# Mutating a helical minibinder against a sigma factor

The surface covered by this binder was a largely helical face of a sigma-70 family RNA polymerase sigma factor from *Streptobacillus moniliformis*. It combined aliphatic side chains with amides and charged groups, and included a loop near the end of the target sequence.

Target sequence: MINKQDIISNNIETLLYNYNDYKTKIKSLEKRIENLKNGQEIISINFDNEVNVQGTHIFKSDIDKRMDLINNYTKQISKYEQIIDIIDLNLNDLEKDRYFKIIPLKYFEKKTLENIASILEIDVSTVKRNKKRLINKLKNEILPLFL

Starting sequence of the 90-residue minibinder: GSSSSSLSASEIRAFLMFLMIAYNQFEDEYDEEESEEFQEAMSDLLKLLKKLLASKNEEEREKEEEELREAMKKLLEAFEKLVESAKKKQ

Predicted structure:
């Protein structure tokens, strides 16, 4: 029980801090897919991943290897898109809060609490208190699902 | 204001965040085919949830809520299968 609450608390902030990294990974993977389709990507061959039953599958064609990579990158993109969608959906409930902007400033733009206070023209203590309150709203919506 | 009619939607959003957190903890240990089933069920549920949140017609909302419940059931079944397979590898 206590371990589940700690896992959720730590992972919520981790997801928020990584939000823009997920977007950057999608863009990088999309570019890699484009380069593979155009024949411009250098293929990193991984011989250890092939199953060798009677030695008949050692040699994949370059086309098959390109398609395997494209499929893998597409699955990774879909996973990151799901994470971003879930974050957006949960933050949508918080957008009505007058202090909502603390979340993107702190976690997406990674500004200090002092910078956020200056930007919003409020005391740093107000930023700290409301950041904690907003994160607790996300935690409290999730915690009843464990019980 | 549809907060009372969207209580199940709010619970689903939070539950999806929980499932994603739990999924990420054991990603390397999941069976590839079961992981794909989970991700597809998640994608289907997200599409239905977004459709429900955009709906303004009460009759459409009732139908969409039923579809969402079925999608949630499929997602939970896929997640349970994924987790059970991962436990056997430990």
């Amino acid at each position: 029980m206590i371990n589940k609450q700690d896992i959720i608390s730590n992972n919520i902030e981790t997801l928020l801090y990584n939000y823009n990294d997920y977007k950057t990974k999608i863009k990088s993977l999309e570019k890699r897919i484009e380069n593979l389709k155009n024949g411009q990507e250098i293929i990193s061959i991984n011989f250890d991943n092939e199953v060798n039953v009677q030695g008949t599958h050692i040699f994949k064609s370059d086309i098959d290897k390109r398609m395997d990579l494209i499929n893998n990158y597409t699955k990774q993109i879909s996973k990151y898109e799901q994470i971003i969608d879930i974050i957006d959906l949960n933050l949508n409930d918080l957008e009505k809060d007058r202090y909502f902007k603390i979340i993107p400033l702190k976690y997406f733009e990674k500004k200090t609490l002092e910078n956020i206070a200056s930007i919003l023209e409020i005391d740093v203590s107000t930023v700290k208190r409301n950041k904690k309150r907003l994160i607790n709203k996300l935690k409290n919506e999730i915690l009843p699902l464990f019980l | 204001g549809s907060s009372s009619s969207s209580l199940s939607a709010s619970e689903i959003r939070a539950f999806l965040m929980f499932l994603m957190i739990a999924y990420n903890q054991f990603e390397d240990e999941y069976d590839e085919e079961e992981s794909e089933e989970f991700q597809e069920a998640m994608s289907d549920l997200l599409k239905l949830l977004k459709k429900l949140l955009a709906s303004k017609n009460e009759e459409e909302r009732e139908k969409e809520e039923e579809e969402l419940r079925e999608a949630m059931k499929k997602l939970l079944e896929a997640f349970e299968k994924l987790v059970e397979s991962a436990k056997k590898k430990q």

All structures and binding effects below were computed and would need experiments to confirm them. Each step was compared with the parent sequence, the best design up to that point. Mutations always refer to the binder and came in pairs, so their individual effects could only be inferred.

## 1. M17H/Q39T

For M17H/Q39T, predicted binding to the target was much lower. M17, in binder helix 1, had rested against target I87, N90 and I142, while Q39 in helix 2 made a backbone hydrogen bond with target Q82. The variant could not be placed reliably. A polar histidine ring probably suited the isoleucines poorly, and the parent sequence was kept.

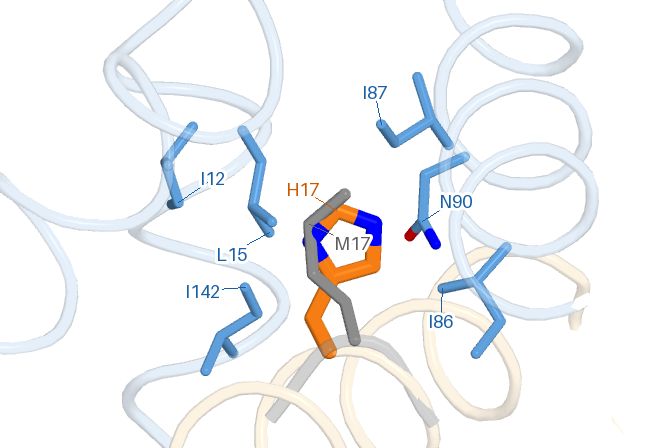
M17H laid onto the earlier design's pose near target I87, N90 and I142, with the old side chain gray, the new one orange and target residues blue. These views use one predicted model apiece and draw its polar contacts as dashes; the text counts only contacts that most of the models share.

## 2. S10H/L46D

For this binder, S10H/L46D was predicted to hinder binding severely. S10 in helix 1 had only grazed target D93, whereas L46 in helix 2 lay against target Q82 and I86. No dependable complex emerged, plausibly because burying aspartate against isoleucine strips water from a charge without supplying a partner.

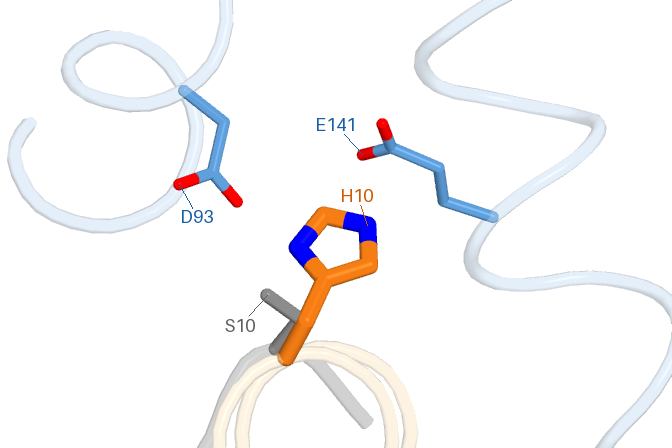
S10H beside target D93 and E141.

## 3. E27R/L49F

Under E27R/L49F, the computed affinity hardly moved, and the parent sequence stayed. Reversing the charge at position 27 in helix 1 removed a salt bridge to target K79. In helix 2, F49 settled against target L89, which leucine had only brushed. The loss and gain may have cancelled, or both may have been minor.

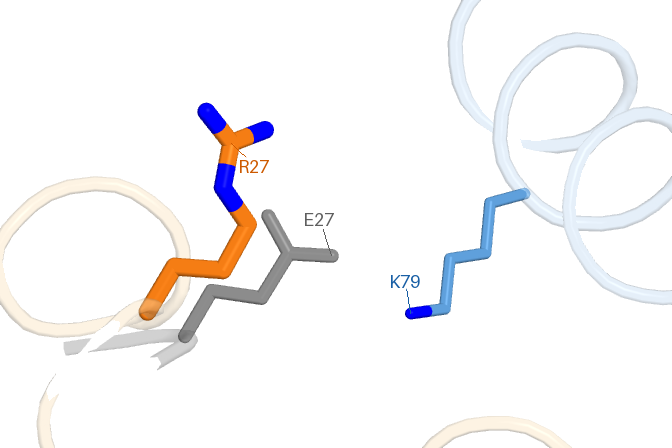
E27R beside target K79.

## 4. L16N/F18H

For L16N/F18H, modelled binding was lower. In binder helix 1, L16 had covered target I86, and F18 had met target I142 and F146. Both replacements were more polar, and the variant had no well-defined position on the target. Asparagine, a poor helix former and a poor partner for isoleucine, may have contributed.

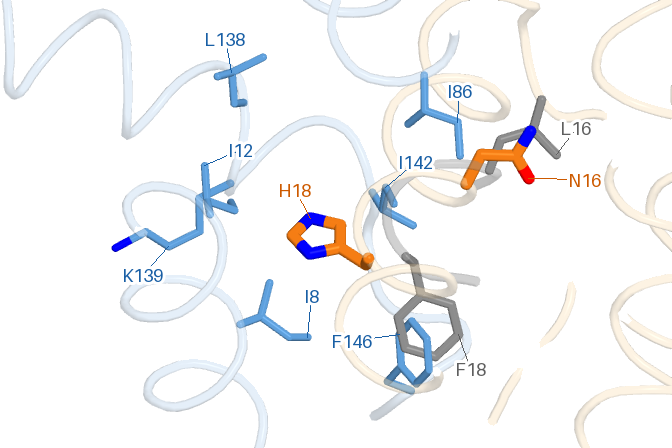
F18H and L16N near target I86, I142 and F146.

## 5. A14E/E36D

A14E/E36D was predicted to hinder binding. A14 in helix 1 had sat against target E141 and I142, and E36 in helix 2 formed a salt bridge with target K75. The new arrangement was uncertain, but glutamate might have been repelled by E141, and the shorter aspartate might have struggled to reach the lysine.

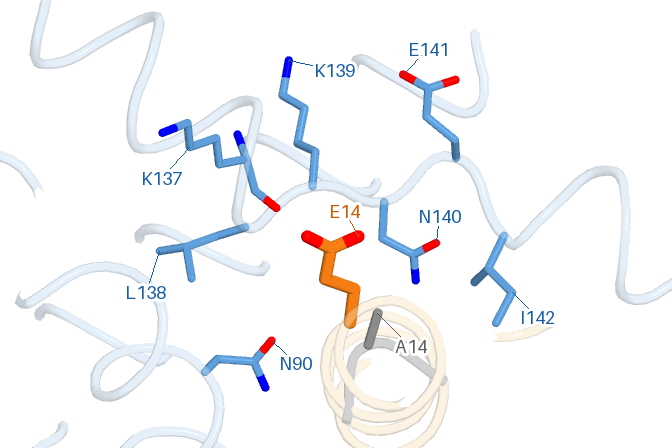
A14E near target E141 and I142.

## 6. R13M/F18Q

Under R13M/F18Q, the computed affinity moved sharply upward, and this variant became the parent sequence. In helix 1, M13 gave up arginine's salt bridge to target D93 but still lay against that residue and L89, keeping the backbone hydrogen bond with target N90. Q18 met target K139, whereas phenylalanine had met I142 and F146.

The binder also shifted: its S10 gained a hydrogen bond to target D93 and its F15 reached target L143, while its A14 and M17 left target I142. The benefit may have come from this reseating as a whole.

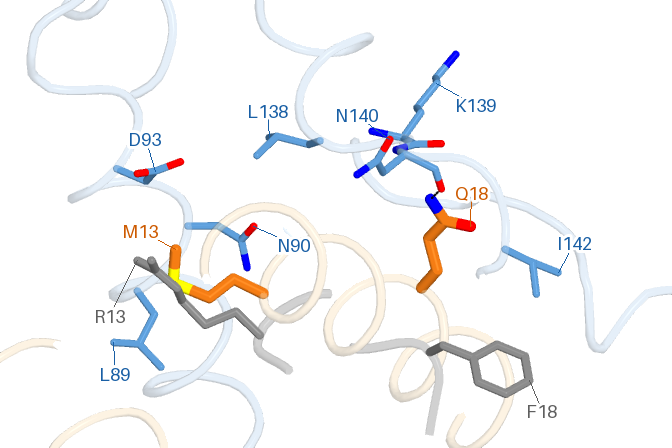
R13M and F18Q with target L89, N90, D93, K139 and I142.

## 7. Q18E/Q25V

For Q18E/Q25V, predicted binding was lower. Despite its complementary charge, E18 lost glutamine's contact with target K139 and merely skimmed target I8 and N140. Farther along helix 1, V25 lost a faint contact with target N11. The result suggested that the loop preferred a neutral amide, which can both donate and accept hydrogen bonds.

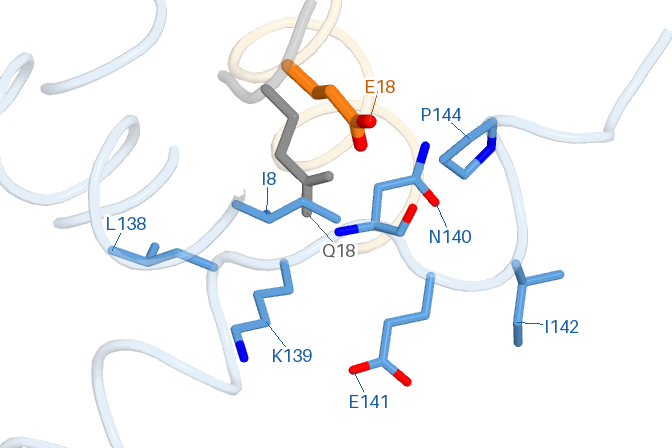
Q18E near target I8, K139 and N140.

## 8. M17V/Q25D

For this binder, M17V/Q25D hindered modelled binding greatly and left its placement unresolved. M17 had reached target I87 and N90, while Q25 lightly touched target N11. Valine is hydrophobic but short, so it may have left a gap. Both replacements also favor helices less than the original residues.

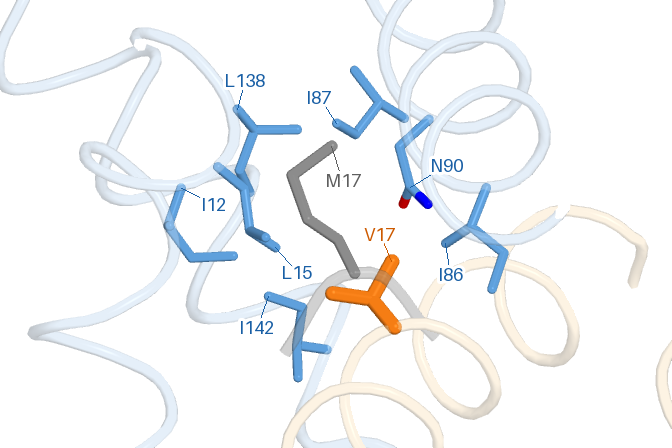
M17V near target I87 and N90.

## 9. I21L/E80R

Under I21L/E80R, the expected affinity moved steeply downward. In helix 1, L21 retained contact with target N11 and L15 but lost I12, while binder A14 gained target L138. Position 80 in helix 3 had no lasting target contact before or after. Leucine's different branching may have fitted poorly, although these modest changes did not explain so large a drop.

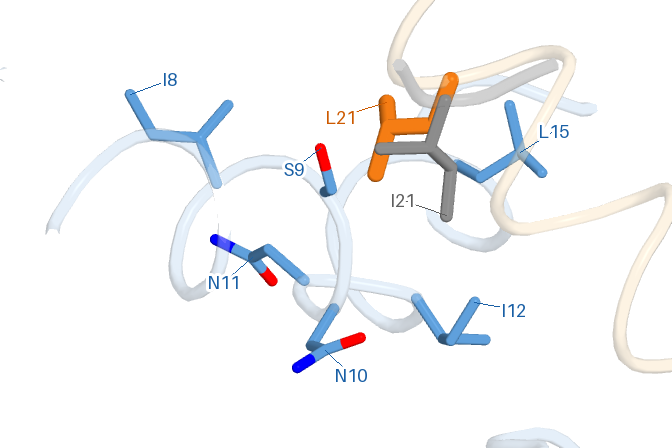
I21L against target N11, I12 and L15.

## 10. E11S/L46M

For E11S/L46M, computed binding was far lower, with no trustworthy structure of the complex. E11 in helix 1 had lain at the fringe of target N140 and L143, and L46 against target Q82 and I86. Methionine preserved hydrophobicity but not branching, so shape may have mattered. Serine could also have weakened helix 1.

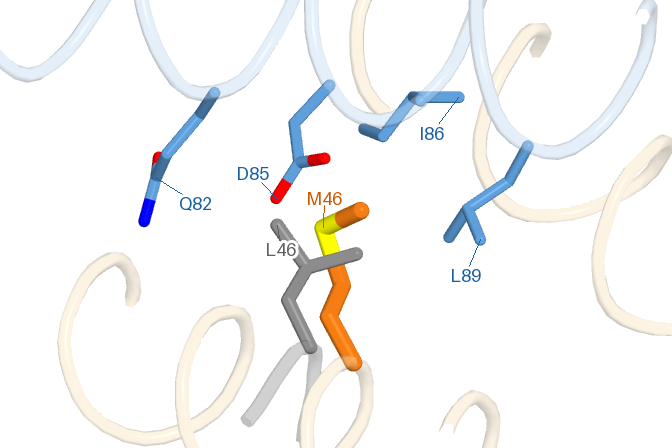
L46M near target Q82 and I86.

## 11. M13Y/E32Y

M13Y/E32Y was predicted to hinder binding. Y13 kept methionine's contacts with target L89 and D93 and the backbone hydrogen bond with N90, against which it now also rested. In helix 2, Y32 leaned on target K75, which glutamate had only grazed. The added contacts did not explain the decline, showing that more contact need not mean a better fit.

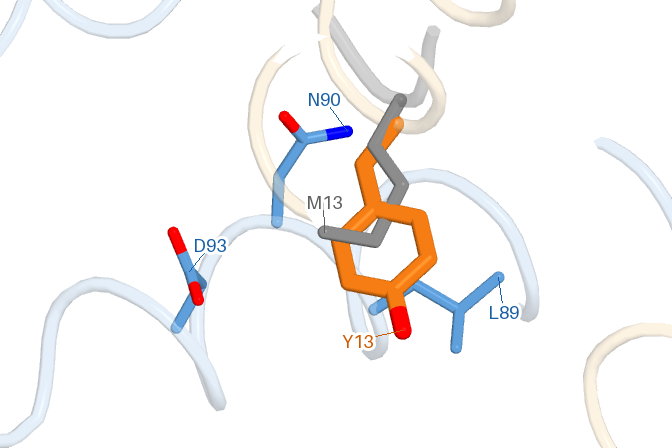
M13Y beside target L89, N90 and D93.

## 12. I21A/E29Q

Under I21A/E29Q, the modelled affinity moved upward, and both mutations entered the parent sequence. Alanine still touched target N11, I12 and L15, while position 29, also in helix 1, remained without a stable target contact. Binder A14, M17 and N24 gained contacts with target L138, L16 and L15, respectively. Read alongside step 9, this suggested that a small residue at position 21 let the helix settle closer.

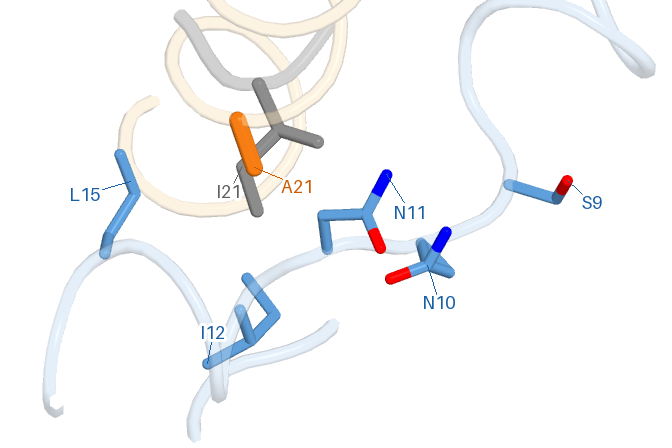
I21A against target N11, I12 and L15.

## 13. M20F/K50R

For M20F/K50R, predicted binding was lower. In helix 1, F20 kept methionine's contacts with target I83 and I86 but lost Q82. In helix 2, R50 preserved the salt bridge to target D85 but lost L89. Binder N24 also switched its hydrogen bond from target K79 to Y22. The rigid ring may have fitted less well than an aliphatic chain.

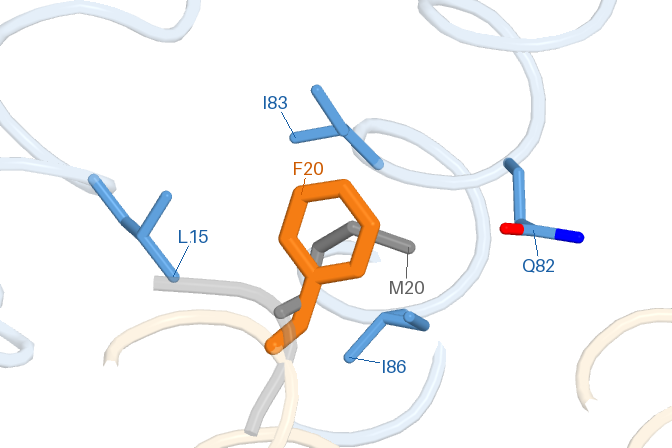
M20F near target Q82, I83 and I86.

## 14. A14R/Q39L

For this binder, A14R/Q39L was predicted to help binding, and the pair was carried forward. Like alanine, R14 lay along target L138, K139 and N140 and hydrogen-bonded with N90. It added a salt bridge to target D93 and a hydrogen bond to the backbone of K137, roles suited to arginine's long reach and positive tip.

L39 kept the backbone hydrogen bond with target Q82 and now rested against target K79. These gains apparently outweighed the loss of binder Y23 and N24 contacts with K79, and of the salt bridge between binder E32 and target K75.

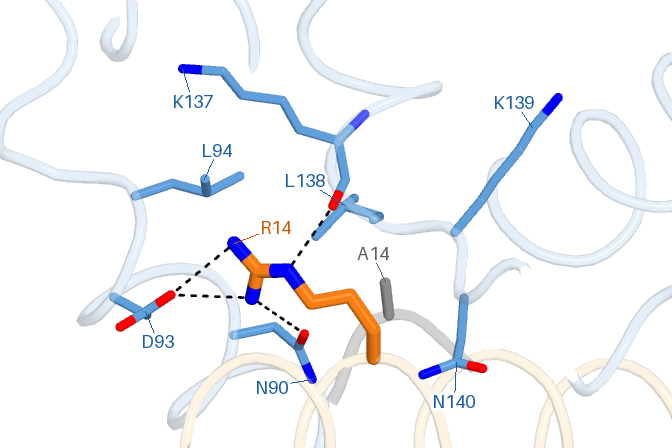
A14R with target N90, D93, K137, L138, K139 and N140.

## 15. M17L/L46I

Under M17L/L46I, the computed affinity stayed about level, so the parent sequence was retained. L17 kept contact with target I12, I86, N90 and L138 but lost target L16 and I87. I46 met target Q82 and I86 just as leucine had, and binder Q29 gained a hydrogen bond to the backbone of target M1. Both sites seemed to tolerate these similarly sized aliphatic replacements.

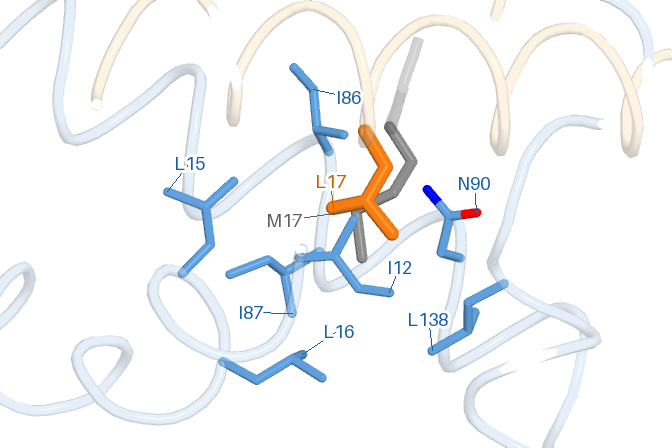
M17L among target I12, L16, I86, I87, N90 and L138.

## 16. M17L/E80I

For M17L/E80I, expected binding was steady, and neither mutation was adopted. L17 made the same contacts as in step 15, while I80 lost glutamate's slight contact with target F146. Binder V83 and Q90 reached target I7 and M1, respectively. A second neutral result with a different partner strengthened the inference that leucine could stand in for M17.

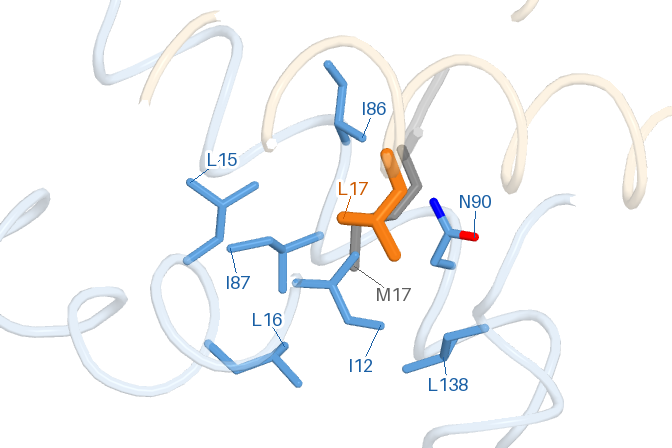
M17L with target I12, L16, I86, I87, N90 and L138.

## 17. M13F/Q18D

M13F/Q18D strongly hindered modelled binding, and the variant found no convincing position. M13 had covered target L89, N90 and D93. Q18 had contacted target I8, K139 and L143 and hydrogen-bonded to the N140 backbone. The result echoed steps 7 and 11, where an acid at position 18 or an aromatic ring at position 13 also accompanied a decline.

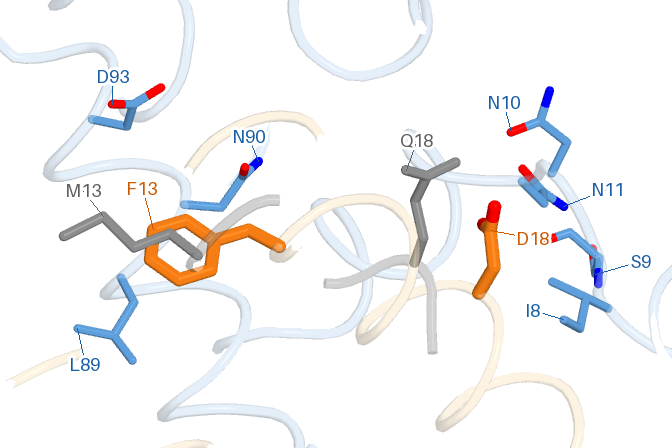
Q18D and M13F near target I8, L89, N90 and D93.

## 18. S10D/L53F

Under S10D/L53F, the predicted affinity moved far downward. S10 had hydrogen-bonded to target D93, and L53 in helix 2 had only brushed target L89. With no reliable complex to inspect, one plausible cause was that a hydrogen-bond donor had been replaced by a negative charge facing another aspartate.

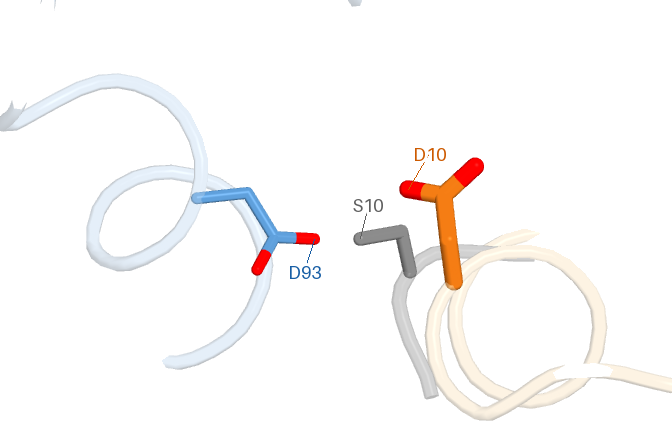
S10D beside target D93.

## 19. E11T/M20I

For E11T/M20I, computed binding was essentially unchanged, and the parent sequence stood. T11 lost glutamate's hydrogen bonds with target N140, while I20 preserved contact with target I83 and I86. Binder R14, M17 and S43 gained contacts with target K137, L15 and Q82, respectively. The lost bonds were apparently dispensable or compensated.

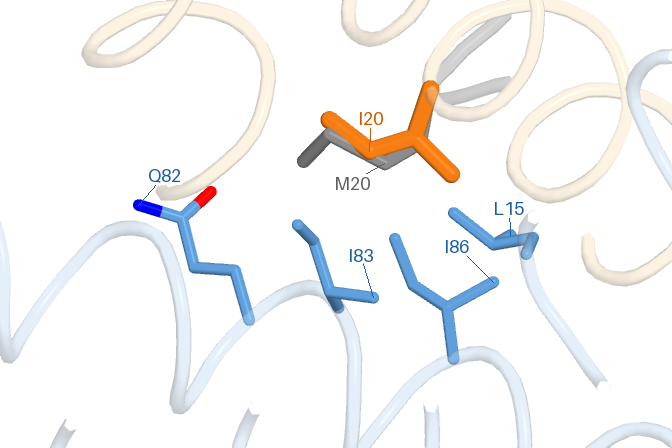
M20I near target I83 and I86.

## What the target favored

The best design came from step 14 and carried R13M, A14R, F18Q, I21A, E29Q and Q39L. Its predicted binding was far better than that of the starting design, and its interface was modelled with confidence.

Final sequence: GSSSSSLSASEIMRFLMQLMAAYNQFEDQYDEEESEEFLEAMSDLLKLLKKLLASKNEEEREKEEEELREAMKKLLEAFEKLVESAKKKQ

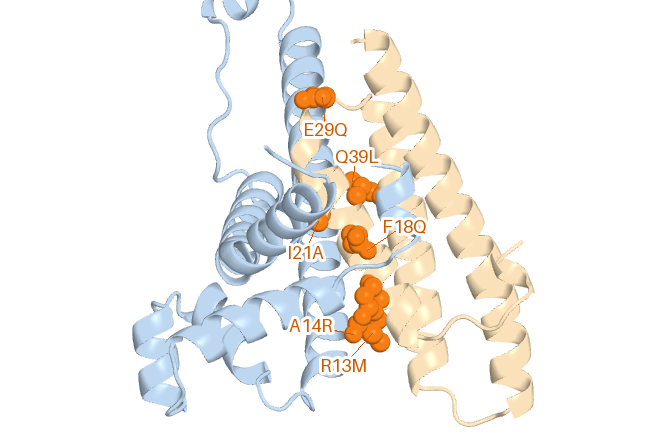
The final complex, with the target pale blue, the binder pale orange and side chains that differ from the start shown as orange spheres.

The predictions favored an aliphatic center over target I12, I83, I86 and L138, with methionine or leucine at binder position 17, methionine or isoleucine at 20, leucine at 16, and leucine or isoleucine at 46. Small alanine suited position 21, against target N11, I12 and L15.

Around target N90, D93 and the nearby loop, the preferred binder residues were serine at 10, methionine at 13, arginine at 14 and neutral glutamine at 18. Leucine at 39 lay against target K79. Binder E27, E36 and K50 paired with target K79, K75 and D85, although the E27 bridge appeared replaceable. In helix 3, binder L76 and F79 covered target F146 and L147.

With the caution that every mutation had a partner, the predictions argued against acids at binder positions 10, 14, 18 and 46, aromatic rings at 13 and 20, histidine or valine at 17, leucine at 21, and methionine at 46.